Nanobody variants against a YxeA family protein

The target is a YxeA family protein from Companilactobacillus kimchiensis: MVIAAIAFLTVGVLSENSVDELQSTVWQVNDSPKKLEFTKKRIYVEASDKSYDYQLSHENDLEIKNGLYAGRYQVKKDAKNFRLVPLNKQQAEIKLTRENN

The starting binder is a nanobody, numbered sequentially along its chain: QVQLVETGGGLVQAGGSLRLSCAASGNISSIYLMGWFRQAPGKQRELVAAIDDDGDTNYADSVKGRFTISRDNTKGSVYLQMNSLKPEDTAVYYCAAGDSEGDFGQWSYWGRGTQVTVSS

In silico complex, binder last:
């Protein structure tokens, strides 16, 4: 029970390396040519003056505070990519894929 | 300061199509985000589609591949082309807009809504 519970918790929580990867890589958004870069507190849209405030907790709770993708999400790692899974129907799921995937 | 008026709703059979239009008036030069939400009775209002001033779009999973949002910057209008309609698309559809000067609550302006009913 304890080992299974620990394994379940670690599957649902991003590692420090995964958070660093999210915050240091240029991500392609969904199936579009639009690309995003995450810093610790802001998301920048490549080739644009747009940026969004966001907050990521250690429990994979990500909140984008403004812009086209505003909302609350659970961050899920999917191989080398990430999925931002919305907490309610006020947002859509966002797929983040590596530029050279 | 911004008024939104939806048109194009109605009754349509499953598998059919409708095109919704939303006209914005007033101080529209600051509007950077426009979109469509829908609300069925007893349910929470949900995002359908959004479009920013660069033409980038975001769609709810339930409508991807069936609905297309578009924007006419010359007219200050936003449109929703709804294809392959299903009974579960039945709802009141609301046009919404956000201006770039808002601090919070980025969907600051809302239309009165237009009913879409999809019969089986």
């Amino acid at each position: 029970m304890v080992i299974a519970a620990i394994a379940f918790l670690t599957v649902g929580v991003l590692s420090e390396n995964s958070v660093d990867e999210l915050q240091s890589t240029v991500w392609q958004v969904n199936d579009s040519p639009k690309k995003l870069e995450f810093t610790k507190k802001r998301i920048y849209v490549e080739a644009s003056d747009k940026s969004y405030d966001y907050q990521l907790s250690h429990e994979n709770d990500l909140e984008i505070k403004n812009g086209l993708y505003a909302g609350r999400y659970q961050v899920k790692k999917d191989a080398k990519n990430f999925r931002l899974v919305p907490l309610n129907k006020q947002q859509a799921e966002i797929k983040l894929t590596r530029e050279n995937n | 300061q911004v008024q939104l008026v939806e048109t194009g709703g109605g009754l349509v059979q499953a598998g059919g199509s409708l095109r919704l239009s939303c006209a914005a008036s007033g101080n529209i030069s600051s509007i950077y985000l426009m979109g469509w939400f829908r609300q069925a009775p007893g349910k929470q209002r949900e995002l359908v589609a959004a479009i920013d001033d660069d033409g980038d779009t975001n769609y709810a999973d339930s409508v991807k591949g069936r609905f297309t949002i578009s924007r006419d910057n010359t007219k200050g209008s936003v449109y929703l082309q709804m294809n392959s309609l299903k009974p579960e698309d039945t709802a009141v559809y609301y046009c919404a807009a956000g201006d770039s000067e808002g601090d919070f609550g980025q969907w600051s302006y809302w239309g009165r809504g237009t009913q879409v009913t999809v019969s089986s």

Every structure here is predicted, and each verdict on binding is computed from those models rather than measured.

Variant 1. What do Y32K in the binder's CDR1 loop and G102R in its CDR3 do to predicted affinity? Result: They raise it. Y32 only grazes target G67, while K32 has no lasting contact, and neither does glycine or arginine at 102. The contacts do not explain the gain, and neither replacement can be credited alone. Both are kept, and this variant becomes the reference, the best design so far.

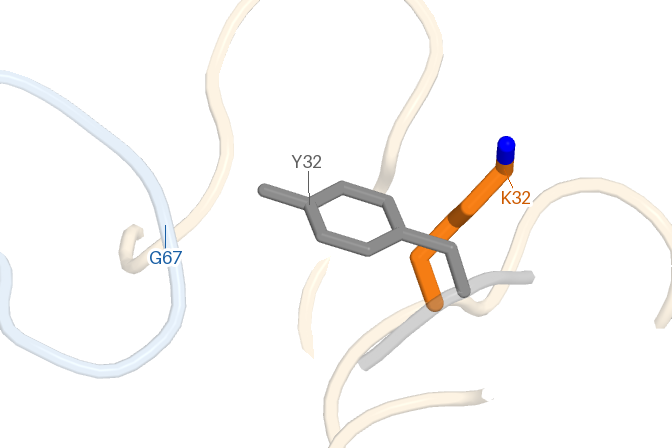
Y32K near target G67, with the old side chain in gray, the new one in orange and target residues in blue. Dashes in these pictures mark polar contacts in a single prediction; the text goes by what most predictions agree on, which may be fewer bonds.

Variant 2. Would L33F in CDR1 and G105T in CDR3 leave the binder binding any differently from the reference? Result: Yes, far more weakly by prediction. Binder L33 rests against target L68, G105 has no stable contact, and the variant cannot be placed reliably. A rigid ring may fit poorly beside L68, or the loop may need glycine's flexibility. Neither replacement is kept.

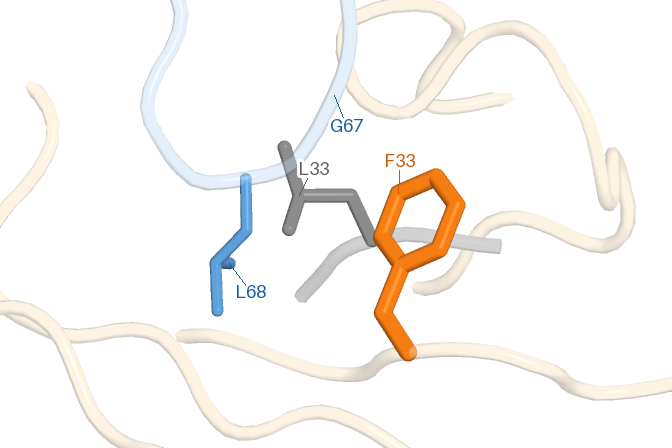
L33F with target G67 and L68.

Variant 3. Does N58L in CDR2 outperform the reference at binding? Result: Yes, it is predicted to. Both asparagine and leucine lie against target L68 and Y69, so the partners stay the same while the chemistry changes. Leucine probably suits these largely nonpolar side chains better than an amide, which gives up hydrogen bonds to water when buried. N58L joins K32 and R102 in the new reference.

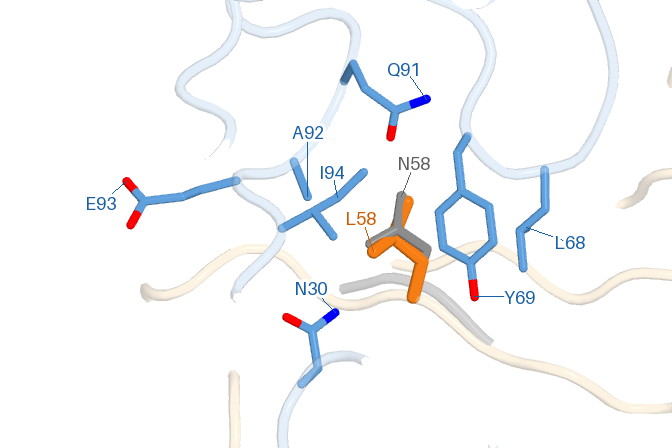
N58L with target L68, Y69 and nearby residues, including I94.

Variant 4. What does D52M in CDR2 do to computed affinity? Result: It reduces it. Binder D52 lightly brushes target K50, Y52 and L68. Methionine presses more closely on K50 and L68, but the salt bridge from binder D54 to K50 disappears. The longer, neutral side chain may disturb the acidic cluster around that lysine, so closer packing brings no net benefit. D52 stays.

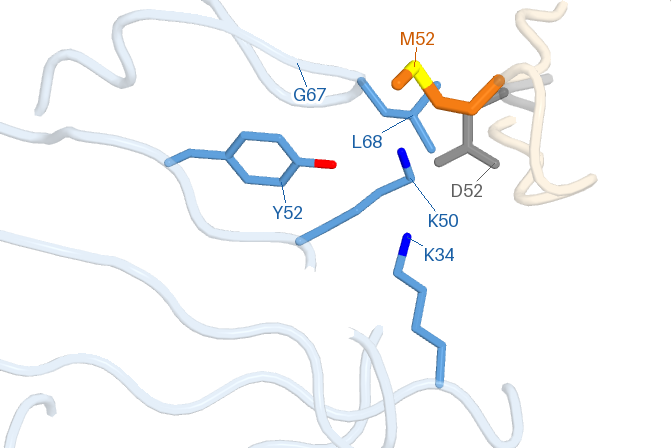
D52M with target K34, K50, Y52, G67 and L68.

Variant 5. Would L33E in CDR1 and R102Y in CDR3 change how the binder holds the target? Result: Yes, the modelled hold is weaker. Where L33 sits against target L68, glutamate only skims G67 and L68. R102 just reaches target N66 in the reference, and tyrosine keeps no regular contact. Binder S100 gains a hydrogen bond to the target's G67 backbone, without making up the difference. Trading a hydrophobic contact for a charge is a plausible cause, though the two replacements are not separated. Both are dropped.

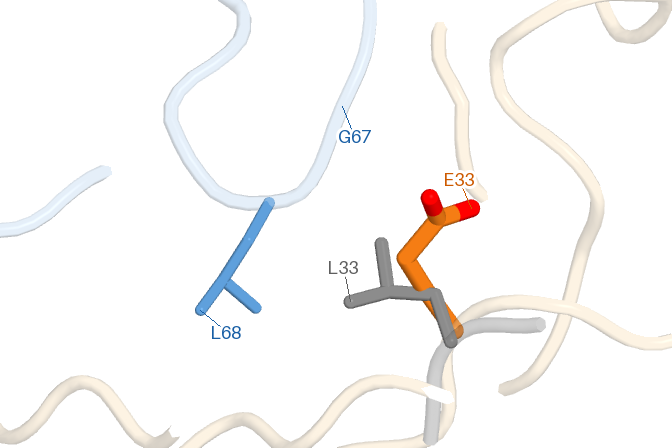
L33E with target G67 and L68.

Variant 6. Does L58D in CDR2 bind better than the reference? Result: No, it is predicted to bind far worse. Leucine covers target L68 and Y69, whereas the aspartate variant has no dependable bound arrangement. Aspartate is about the size of the original asparagine, which is tolerated, so the likely problem is burying a charge against a nonpolar patch. L58 stays.

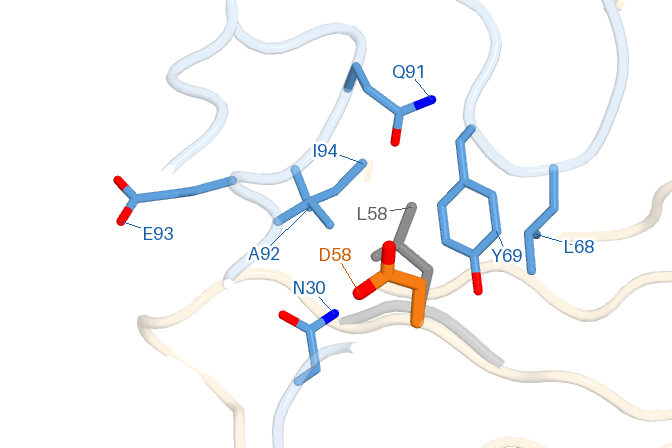
L58D laid onto the earlier design's pose, with target L68, Y69 and neighboring residues.

Variant 7. How do D56F and T57N, both in CDR2, affect expected affinity? Result: They reduce it sharply. Binder D56 both touches target K34 and forms a salt bridge with it. Phenylalanine keeps the contact but can offer the lysine neither an opposite charge nor a conventional hydrogen bond. Position 57 grazes target L68 before and after. This points toward D56F, although T57N could contribute. The reference stands.

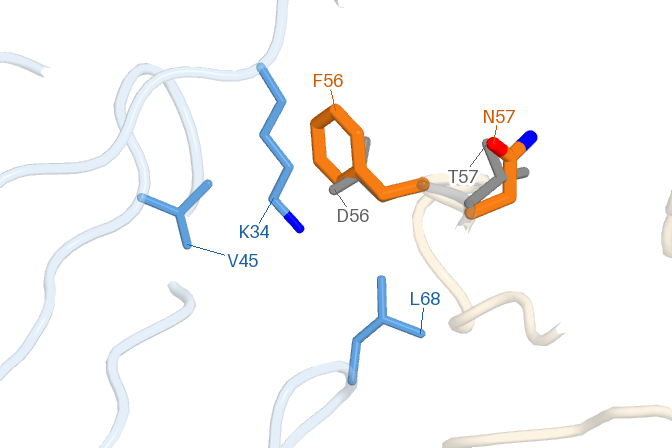
D56F and T57N with target K34, V45 and L68.

Variant 8. Would S100H and F104S in CDR3 make the binder bind any differently? Result: No, essentially no differently in the prediction. Binder S100 has faint contacts with target N66 and G67, and F104 with target I64, K65, N66 and A70. Neither new residue holds a contact. Losing even the aromatic ring without an evident cost suggests that these touches contribute little. The reference is unchanged.

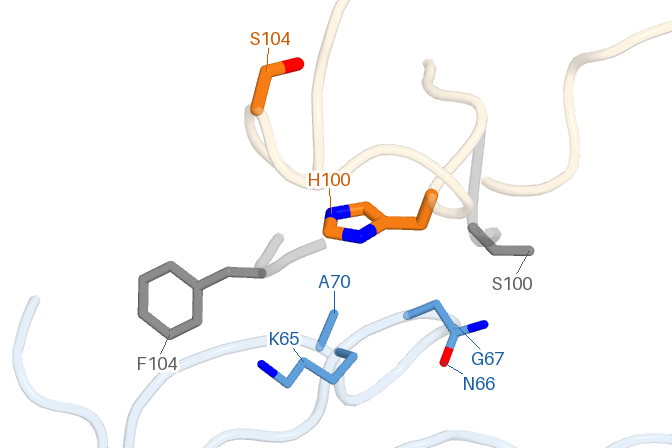
F104S and S100H with target K65, N66, G67 and A70, the old binder laid onto the new pose.

Variant 9. Does the CDR3 pair S100N and F104M outperform the reference? Result: No, they are predicted to perform alike. Asparagine brushes target N66 and G67 just as serine does. In place of phenylalanine's light contacts, M104 lies against target E63 and makes a backbone-to-backbone hydrogen bond with K65. The contacts do not reveal why these additions bring no advantage. Neither replacement is adopted.

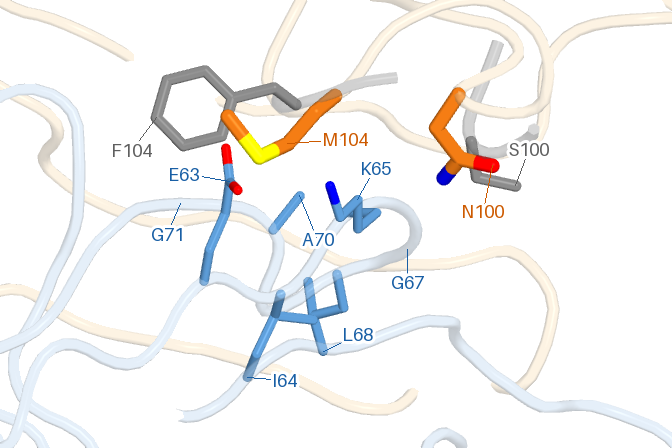
F104M and S100N beside target E63, I64, K65, G67 and A70.

Variant 10. What do Y59N in CDR2 and S100N in CDR3 do to predicted affinity? Result: They leave it about where it is. Binder position 59 grazes target A92 with either side chain, and N100 keeps a slight touch on target G67 while losing the one on N66. Both positions appear peripheral, which would explain their tolerance. The reference remains.

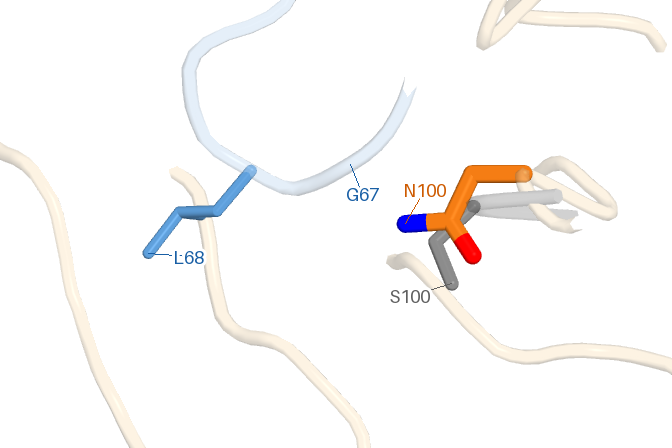
S100N with target G67 and L68.

Variant 11. Would D56E and L58D together in CDR2 alter binding? Result: Yes, it is expected to be far weaker. In the reference, D56 pairs with target K34 and L58 covers target L68 and Y69; the variant yields no trustworthy pose. L58D alone is similarly damaging in variant 6, so it is enough to account for this outcome, which says little about D56E. Both are discarded.

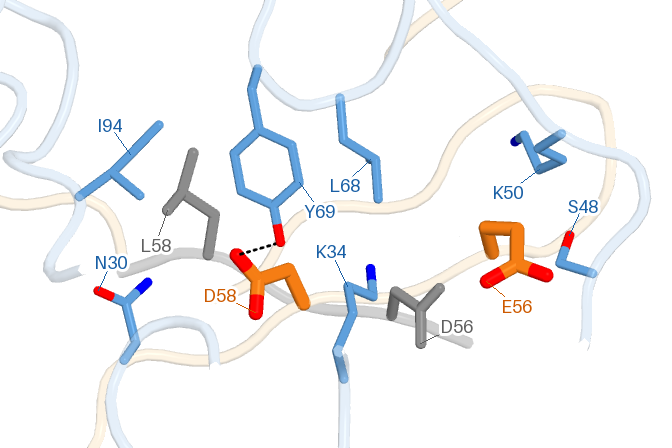
L58D and D56E with target K34, K50, L68, Y69 and their surroundings.

Variant 12. Does D52W in CDR2 improve on the reference? Result: No, its predicted binding falls far short. Aspartate sits lightly among target K50, Y52 and L68, but with tryptophan the model finds no convincing placement. Taken with D52M, this suggests a site that disfavors large nonpolar side chains, through crowding, loss of the negative charge, or both. D52 is retained.

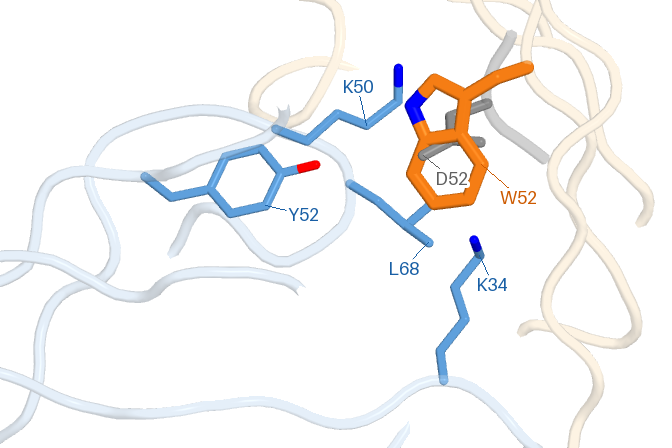
D52W with target K34, K50, Y52 and L68.

Variant 13. What does E101R in CDR3 do to modelled affinity? Result: It lowers it. Neither side chain is in steady contact with the target, yet the backbone hydrogen bond linking binder framework residue R45 to target Q90 is lost. Reversing the charge may change how the loop or the whole binder sits, but local contacts give no explanation. E101 stays.

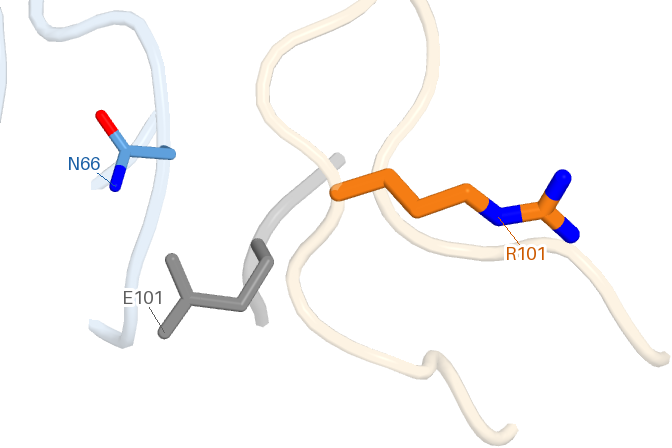
E101R near target N66.

Variant 14. Would D56E on its own leave the binder binding any differently? Result: No, the computed binding is much the same. The longer CDR2 side chain gives up the salt bridge to target K34, but still lies against that lysine, reaches target L68 and hydrogen bonds to target S32. The bridge therefore seems replaceable when other contacts are available. The reference keeps D56.

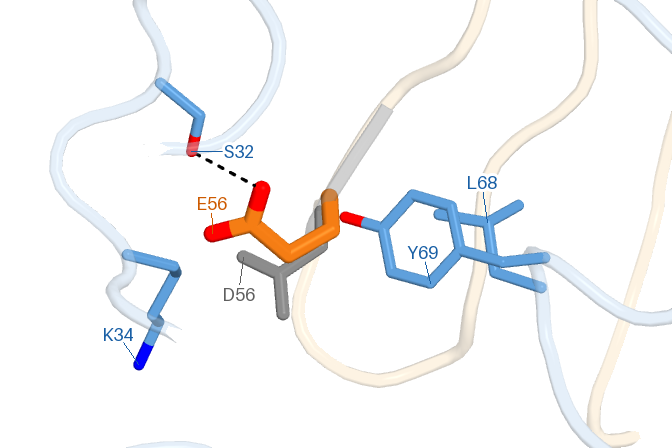
D56E with target S32, K34, L68 and Y69.

Variant 15. Does the variant with L58Y in CDR2 and R102G in CDR3 outperform the reference? Result: No, it is predicted to underperform by a wide margin. The reference has L58 against target L68 and Y69 and R102 just touching target N66, while the variant's position is unresolved. Tyrosine may be too bulky for leucine's place, but R102G also undoes part of the favorable pair from variant 1, so the cause is uncertain. Neither is kept.

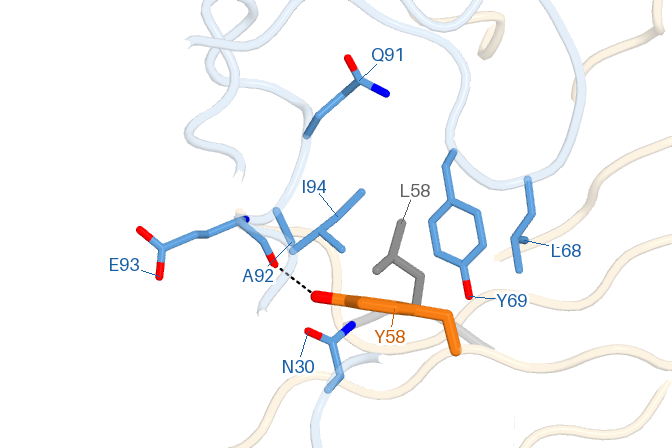
L58Y with target L68, Y69, I94 and adjacent residues.

Variant 16. What does L58K in CDR2 do to predicted affinity? Result: It reduces it greatly. Lysine keeps the contact with target L68, loses Y69 and hydrogen bonds to the target's A70 backbone, and the binder shifts. Binder D52 gains a salt bridge to target K50, and binder D61 meets target A92. However, the framework loses the contacts of F37 and R45 with target Q90 and of E46 with target K89. As with aspartate, a charge appears ill suited to this patch, and accommodating it may pull the framework away. L58 stays.

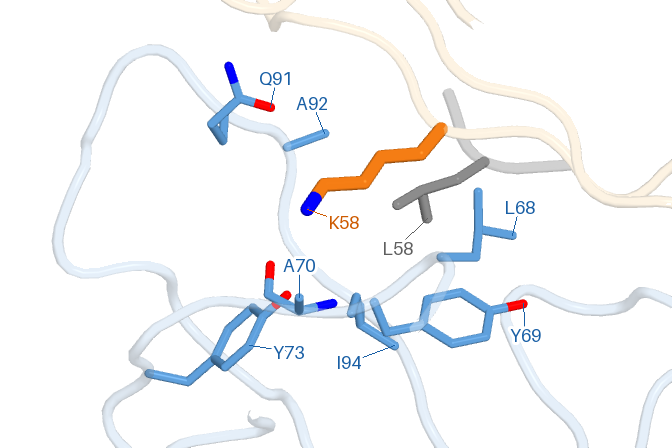
L58K with target L68, Y69, A70 and others nearby.

Variant 17. Would I51V and D56S in CDR2 change the strength of binding? Result: No, it is predicted to stay about level. Binder position 51 skims target L68 either way. S56 hydrogen bonds to target K34 in place of the salt bridge, and binder D54 switches its own bridge from target K50 to K34. The loop's polar groups seem able to share out the two lysines in more than one way. The reference is retained.

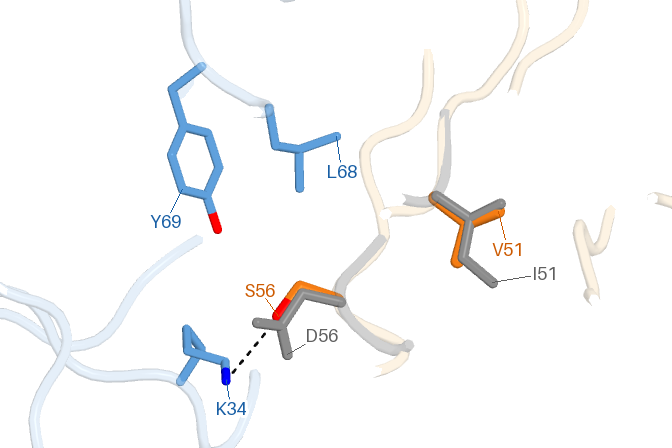
D56S and I51V with target K34, L68 and Y69.

The best design overall is variant 3, carrying Y32K, N58L and G102R. It is predicted to bind far better than the start, with moderate confidence in the modelled interface.

Its sequence is: QVQLVETGGGLVQAGGSLRLSCAASGNISSIKLMGWFRQAPGKQRELVAAIDDDGDTLYADSVKGRFTISRDNTKGSVYLQMNSLKPEDTAVYYCAAGDSERDFGQWSYWGRGTQVTVSS

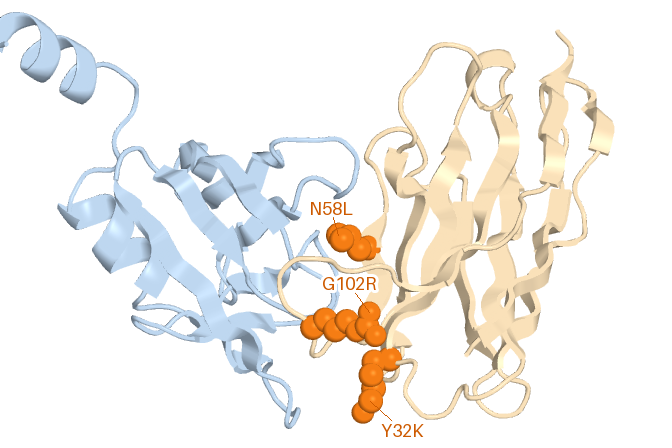
The final complex, with the target in pale blue, the binder in pale orange and side chains that differ from the start as orange spheres.

For this target, the predictions favor a moderately sized hydrophobic side chain against its L68 and Y69. Leucine at binder position 58 is the clearest case: it beats asparagine, and either charge is heavily penalized. Binder L33 also meets L68 and is best left in place. Aromatic residues at 33 or 58 fare badly, though only in paired replacements.

Around target K34 and K50, the models favor small acidic or polar residues, supplied by binder D52, D53, D54 and D56. Position 56 accepts glutamate or, alongside I51V, serine. Large nonpolar residues are disfavored at 52 and probably at 56.

The binder's framework carries the rest: F37, R45, E46 and L47 meet target K89 through A92, with an E46 salt bridge and an L47 backbone hydrogen bond to K89. These positions are not varied directly, but both variants recorded as losing contacts here have weaker predicted binding. Binder D61 remains near the like-charged target E93, an untested possible liability. Binder positions 59, 100 and 104 tolerate the replacements tried, while the predictions favor keeping E101 and the K32 and R102 pair despite their scant contact with the target.